# Reading a minibinder interface on a ToxN/AbiQ toxin

The target is a type III toxin-antitoxin system toxin of the ToxN/AbiQ family, from Bacillales.

Target sequence: MKFYRLKNEYVNYLKTFDNKVQDNYNGTRAYIGIVVHIGLYNYFAPLSSYKKSQDKYKKNDTIFKLHSRTNENDKLGLIHINNMIPVLPTELEEIIFANEEEKYSILLQKQYQFILSNEAKINEQAERLYRRVVEKKEIFFVNLSCNFQLLEEKCLLFNKKDENKLHN

Starting minibinder: SEEELLQKQFPLADRFSNELYSDALLLLYFGLNAESEKEFEEFEEAFYEVVREEVERSGGENAEEKEKRLSSSGDALFAEMERFR

All structures and outcomes here are computed, so every statement about affinity is a prediction rather than a measurement.

## Y21R

What happens when Y21R puts arginine in the binder's second helix? The replacement is expected to enhance affinity greatly. Tyrosine only grazes target K20, whereas arginine hydrogen-bonds to both the side chain and backbone of target N143. These bonds plausibly outweigh having a positive charge near K20. Binder F10 and L25 also gain packing on target I139 and F140, respectively, while binder L26 leaves target Y57 and I63. This variant becomes the parent sequence.

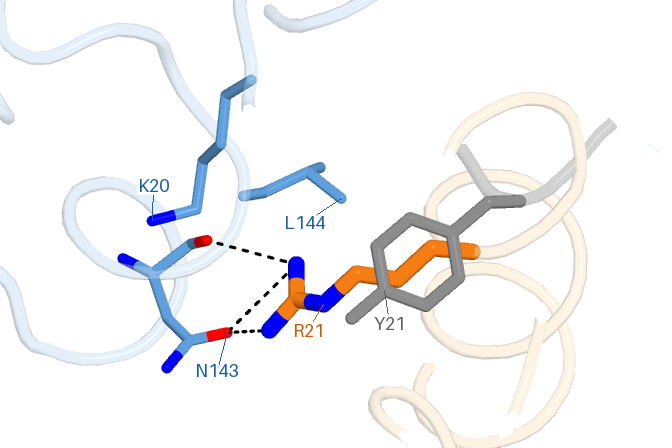
Y21R near target K20, N143 and L144, with the old side chain gray, the new one orange and target residues blue. Each close-up shows one of several predicted models, with close polar atoms joined by dashes; the text counts only contacts that most of the models share.

## N18Q

How does N18Q, which lengthens an amide in the binder's first loop, fare? It is expected to reduce affinity. Glutamine still hydrogen-bonds to target N19, now through its own backbone, but the pose shifts. Binder R21 loses its bond to the backbone of target N143, and binder F10 stops packing on that residue. New contacts elsewhere apparently do not compensate, and the parent sequence stays.

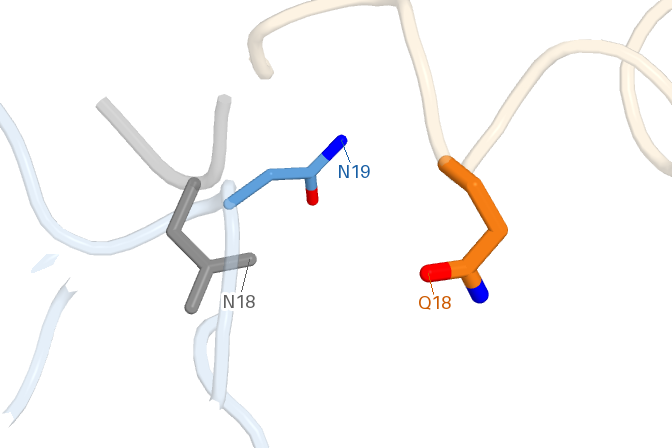
N18Q beside target N19, with the old binder laid onto the new pose.

## E44R

Does reversing a charge in the third helix with E44R matter? This replacement is expected to enhance affinity. Neither side chain touches the target steadily, so contacts do not explain the gain. A less negative binder might have more favorable internal or long-range electrostatics. E44R joins Y21R in the parent sequence.

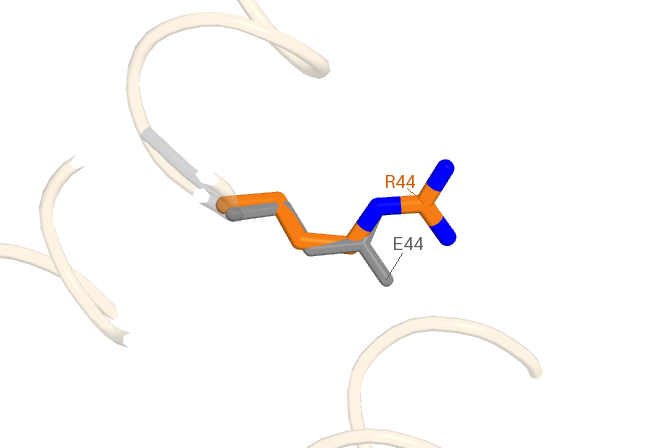
E44R, with no target residue close enough to draw.

## N18Q with R44 in place

What does N18Q do in the updated parent sequence? Here a large reduction in affinity is expected. Glutamine again bonds to target N19 through its backbone, and binder S22 gains hydrogen bonds to target N83 and L144. However, binder R21 loses its bonds to target N143, suggesting that this loop helps position the arginine. N18 stays.

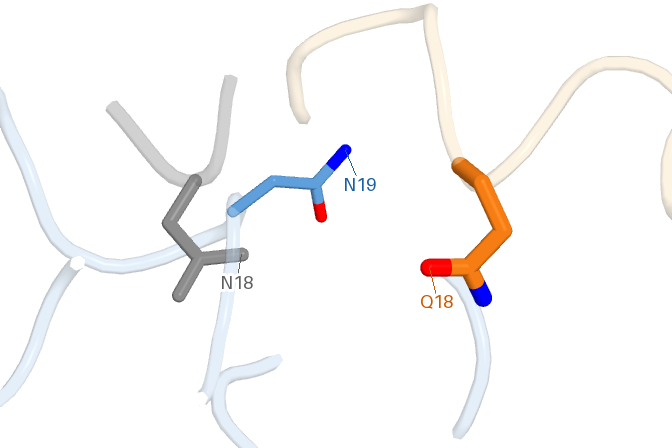
N18Q next to target N19, with the old binder superimposed on the new pose.

## A76E

What follows from A76E, which adds an acid to the fourth helix? Affinity is expected to fall sharply. Position 76 has no steady target contact in either form, yet the pose shifts and binder R21 lets go of target N143. The larger, charged side chain may disturb the binder's own packing, though the contacts cannot establish that. Alanine is retained.

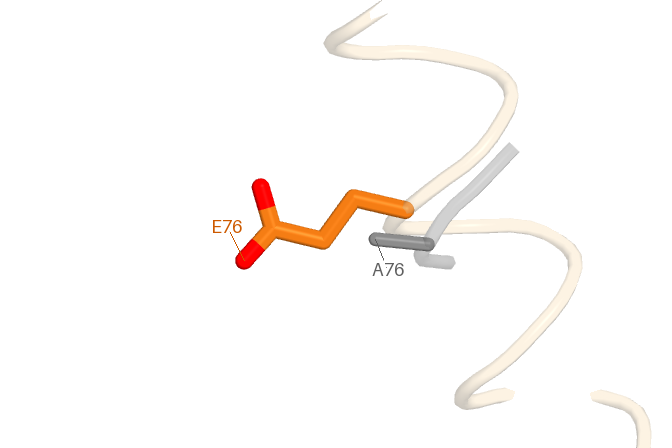
A76E, with the old binder laid onto the new pose and no target residue near enough to show.

## G31A

What difference does one methyl group make, added to the second helix by G31A? It is expected to reduce affinity greatly. Neither residue contacts the target steadily, but the binder moves and its R21 loses the hydrogen bonds to target N143. Alanine usually suits helices, so this site may need glycine's small size or backbone freedom. The parent sequence is unchanged.

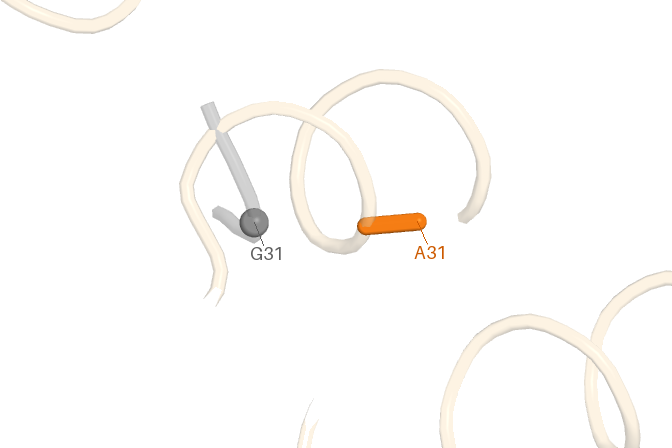
G31A, with no target residue within drawing range.

## S22G

And if S22G removes a side chain early in the second helix? A steep drop in affinity is expected. Serine lightly touches target N82, N83 and L144, while the glycine variant cannot be placed reliably on the target. Glycine may loosen the helix right beside binder R21, an effect that serine's light contacts would not reveal. S22 is kept.

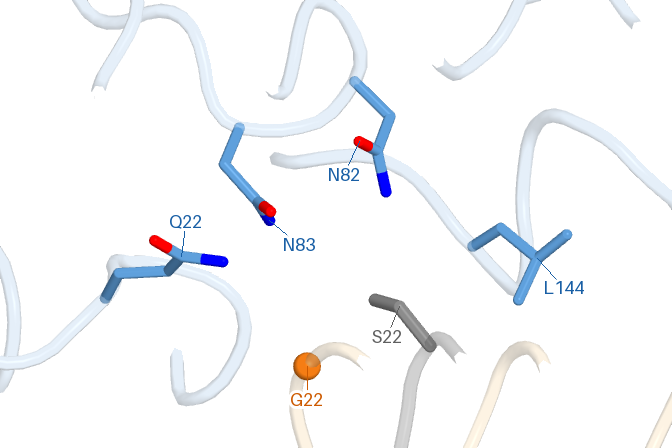
S22G near target Q22, N82, N83 and L144.

## L26I

How does L26I, an exchange of isomers in the second helix, compare? The variant is expected to have much lower affinity. Leucine packs against target F140 and L144, but with isoleucine the docking is uncertain. Isoleucine branches closer to the backbone, which may suit both the helix and this hydrophobic patch less well. Leucine remains.

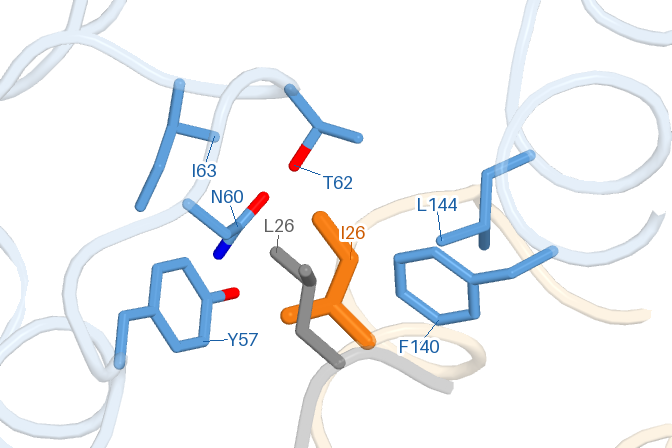
L26I among target Y57, N60, T62, I63, F140 and L144.

## F43Q

What comes of trading a ring for an amide with F43Q in the third helix? This is expected to reduce affinity. Phenylalanine packs on target K58, whereas glutamine instead hydrogen-bonds to the backbone of target K56. Lysine's long hydrocarbon stem is a useful packing surface, and covering it seems worth more than the new bond. The parent sequence keeps F43.

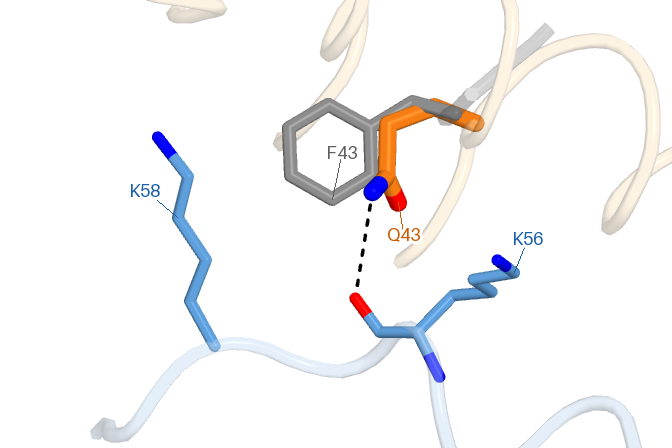
F43Q beside target K56 and K58.

## F30Q

What about the same exchange in the second helix, F30Q? Affinity is expected to stay about the same. Phenylalanine packs on target Y57 and K58. Glutamine gives up Y57 but still packs on K58 and adds a hydrogen bond to its backbone, while binder L26 moves from target L144 to Y57. The gains and losses appear to balance, and the replacement is not carried forward.

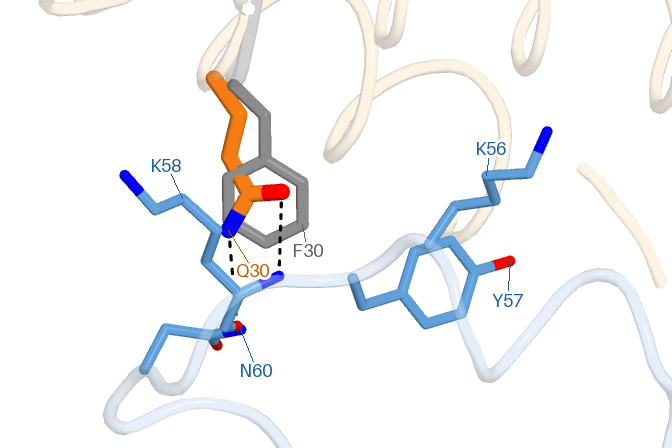
F30Q near target K56, Y57, K58 and N60.

## E19P and Y29W

How do E19P in the first loop and Y29W in the second helix fare together? They are expected to reduce affinity substantially. In the parent sequence, binder E19 hydrogen-bonds to target Y25 and binder Y29 packs on target F140. The variant has no dependable pose. Proline could constrain the loop, or tryptophan could crowd the interface, but the effects cannot be separated. Neither is kept.

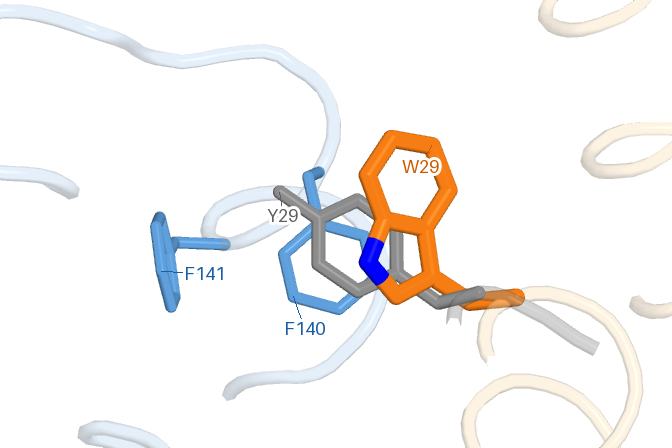
Y29W beside target F140 and F141.

## F30Y

What does F30Y achieve by adding a hydroxyl to the ring? Much weaker affinity is expected. Binder F30 rests on target Y57 and K58, whereas the tyrosine variant has no trustworthy placement. Polarity alone is an unlikely cause, since glutamine is tolerated here. The extra length of a rigid ring may be harder to accommodate. F30 stays.

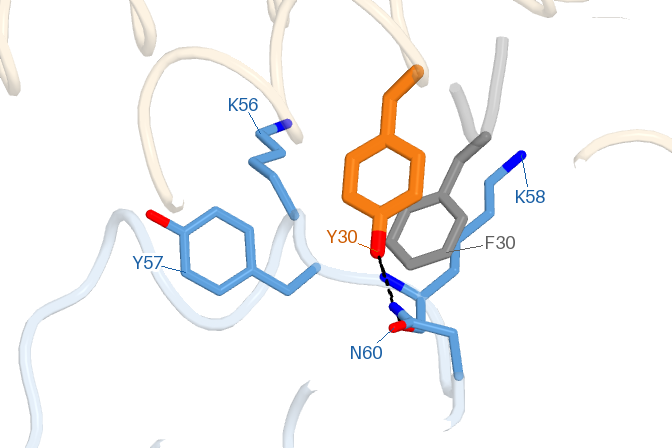
F30Y near target K56, Y57, K58 and N60.

## Q7F

How does the first helix respond to a new aromatic ring from Q7F? The replacement is expected to reduce affinity greatly. Glutamine only brushes target I139, while phenylalanine packs on target I139, F140, N143 and L144. But the pose shifts, and binder F10 loses I139, F140 and N143. The new ring appears to displace an existing one, so its extra contacts are misleading. Q7 is retained.

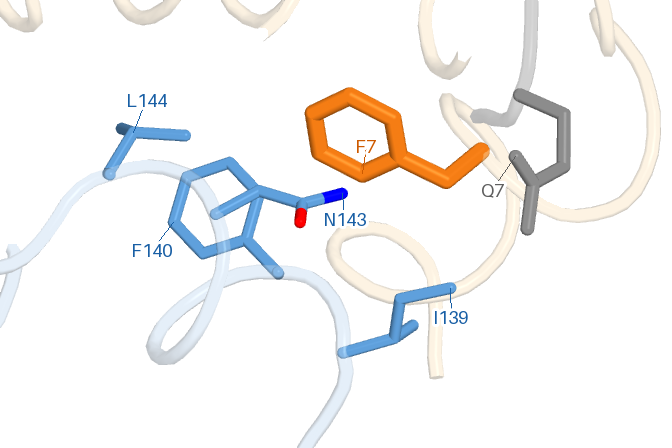
Q7F against target I139, F140, N143 and L144.

## L27F and E39W

What happens when L27F and E39W add rings to the second and third helices? A large loss of affinity is expected. Binder L27 packs on target Y57, and binder E39 both packs and forms a salt bridge with target K58. With the replacements, no reliable complex emerges. Crowding, loss of the charge pair or both could be responsible. The parent sequence stands.

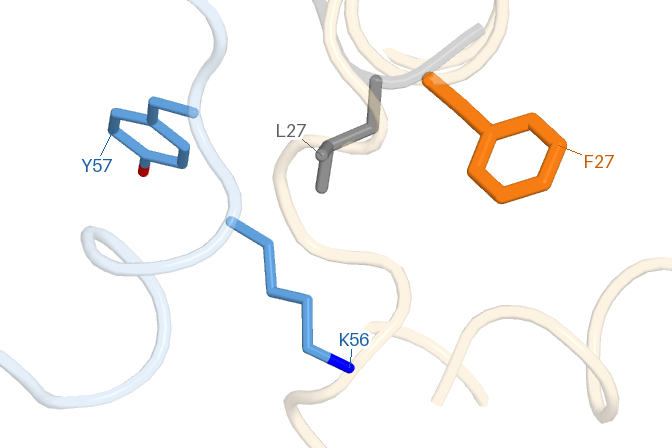
L27F beside target K56 and Y57.

## Q9M and E56R

What is the combined effect of Q9M in the first helix and E56R in the third? The pair is expected to enhance affinity. Neither position has steady target contact before or after. Elsewhere, binder E3 and L6 gain packing on target I139, and binder F30 reaches target N60. The benefit seems indirect and cannot be assigned to either replacement alone. Both enter the parent sequence.

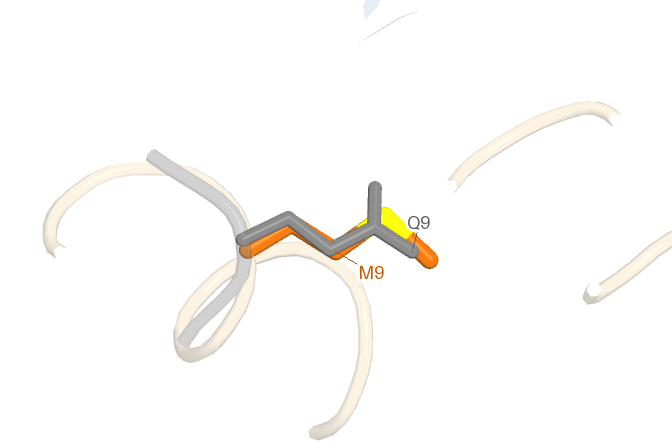
Q9M, with no target residue close enough to appear.

## N18Q and D75N

How does N18Q fare alongside D75N, which removes a charge from the fourth helix? Affinity is expected to decline steeply. Position 18 only skims target N19 in either form, and position 75 makes no steady contact. The pose shifts, breaking binder R21's bond to the target N143 side chain and binder D23's salt bridge with target K51. This resembles the earlier N18Q variants, although D75N may contribute. Neither is carried forward.

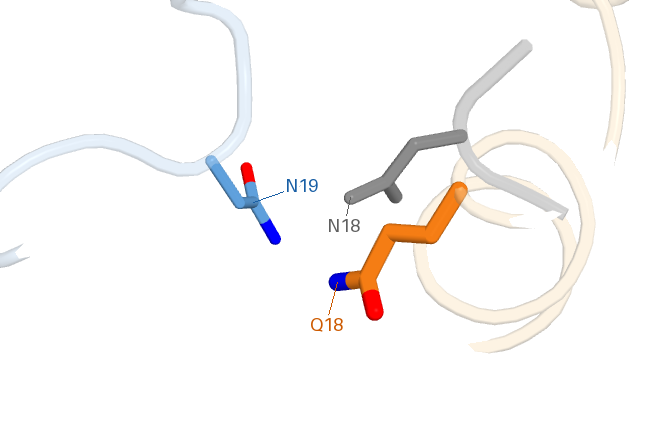
N18Q near target N19, with the old binder overlaid on the new pose.

## F30Y with M9 and R56 in place

What does F30Y do in the current parent sequence? It is expected to reduce affinity, though less severely than before. Tyrosine keeps the packing on target Y57 and K58 and hydrogen-bonds to the K58 backbone, but loses phenylalanine's contact with target N60. The longer ring may again fit less comfortably. Phenylalanine stays.

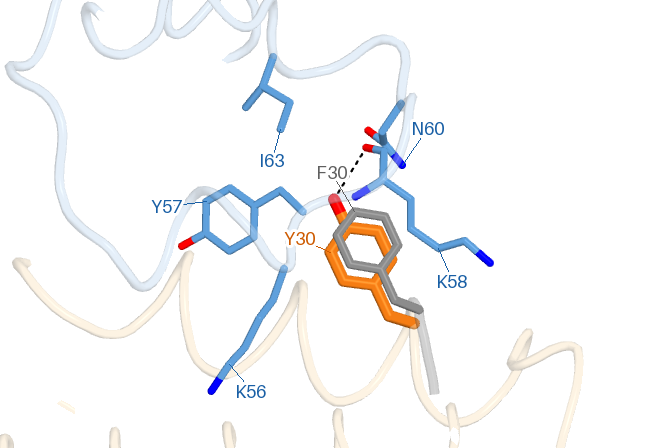
F30Y among target K56, Y57, K58, N60 and I63.

## The resulting design

The best design carries Y21R, E44R, Q9M and E56R. Its modeled interface is confident, and its affinity is expected to be greatly enhanced over the start.

Final sequence: SEEELLQKMFPLADRFSNELRSDALLLLYFGLNAESEKEFEEFREAFYEVVREEVRRSGGENAEEKEKRLSSSGDALFAEMERFR

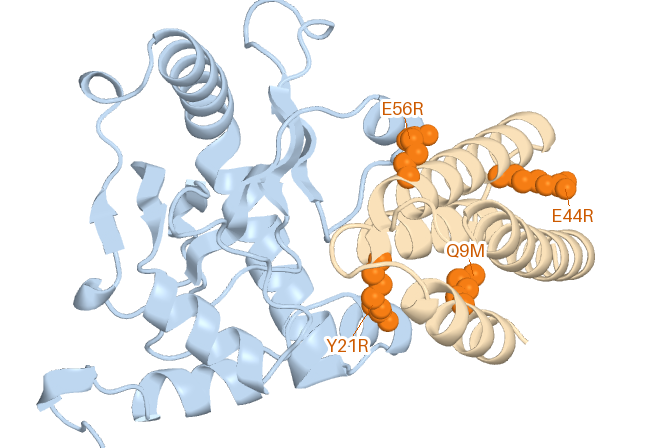
The whole final complex, with the target pale blue, the binder pale orange and side chains that differ from the start as orange spheres.

## What this target wants from a binder

The predictions favor hydrophobic cover for target I139, F140 and L144, supplied by binder L6, F10, L25, L26 and Y29. Beside that patch, they favor arginine at binder position 21, hydrogen-bonding to target N143. Several variants with lower predicted affinity weaken or lose this link.

Around target Y57 and K58, the models favor nonpolar packing from binder L27, F30 and F43, though glutamine is tolerated at position 30. The acids at binder D23 and E39 pair with target K51 and K58, respectively. Away from the interface, arginine is favored at binder position 44, as is the combination of M9 and R56.

The predictions argue against a ring at binder position 7, tyrosine at 30, isoleucine at 26 and glutamine at 43. They also favor keeping binder N18, S22, G31 and A76, which touch the target little or not at all but may support the pose. A new contact is best judged by what happens to the rest of the interface.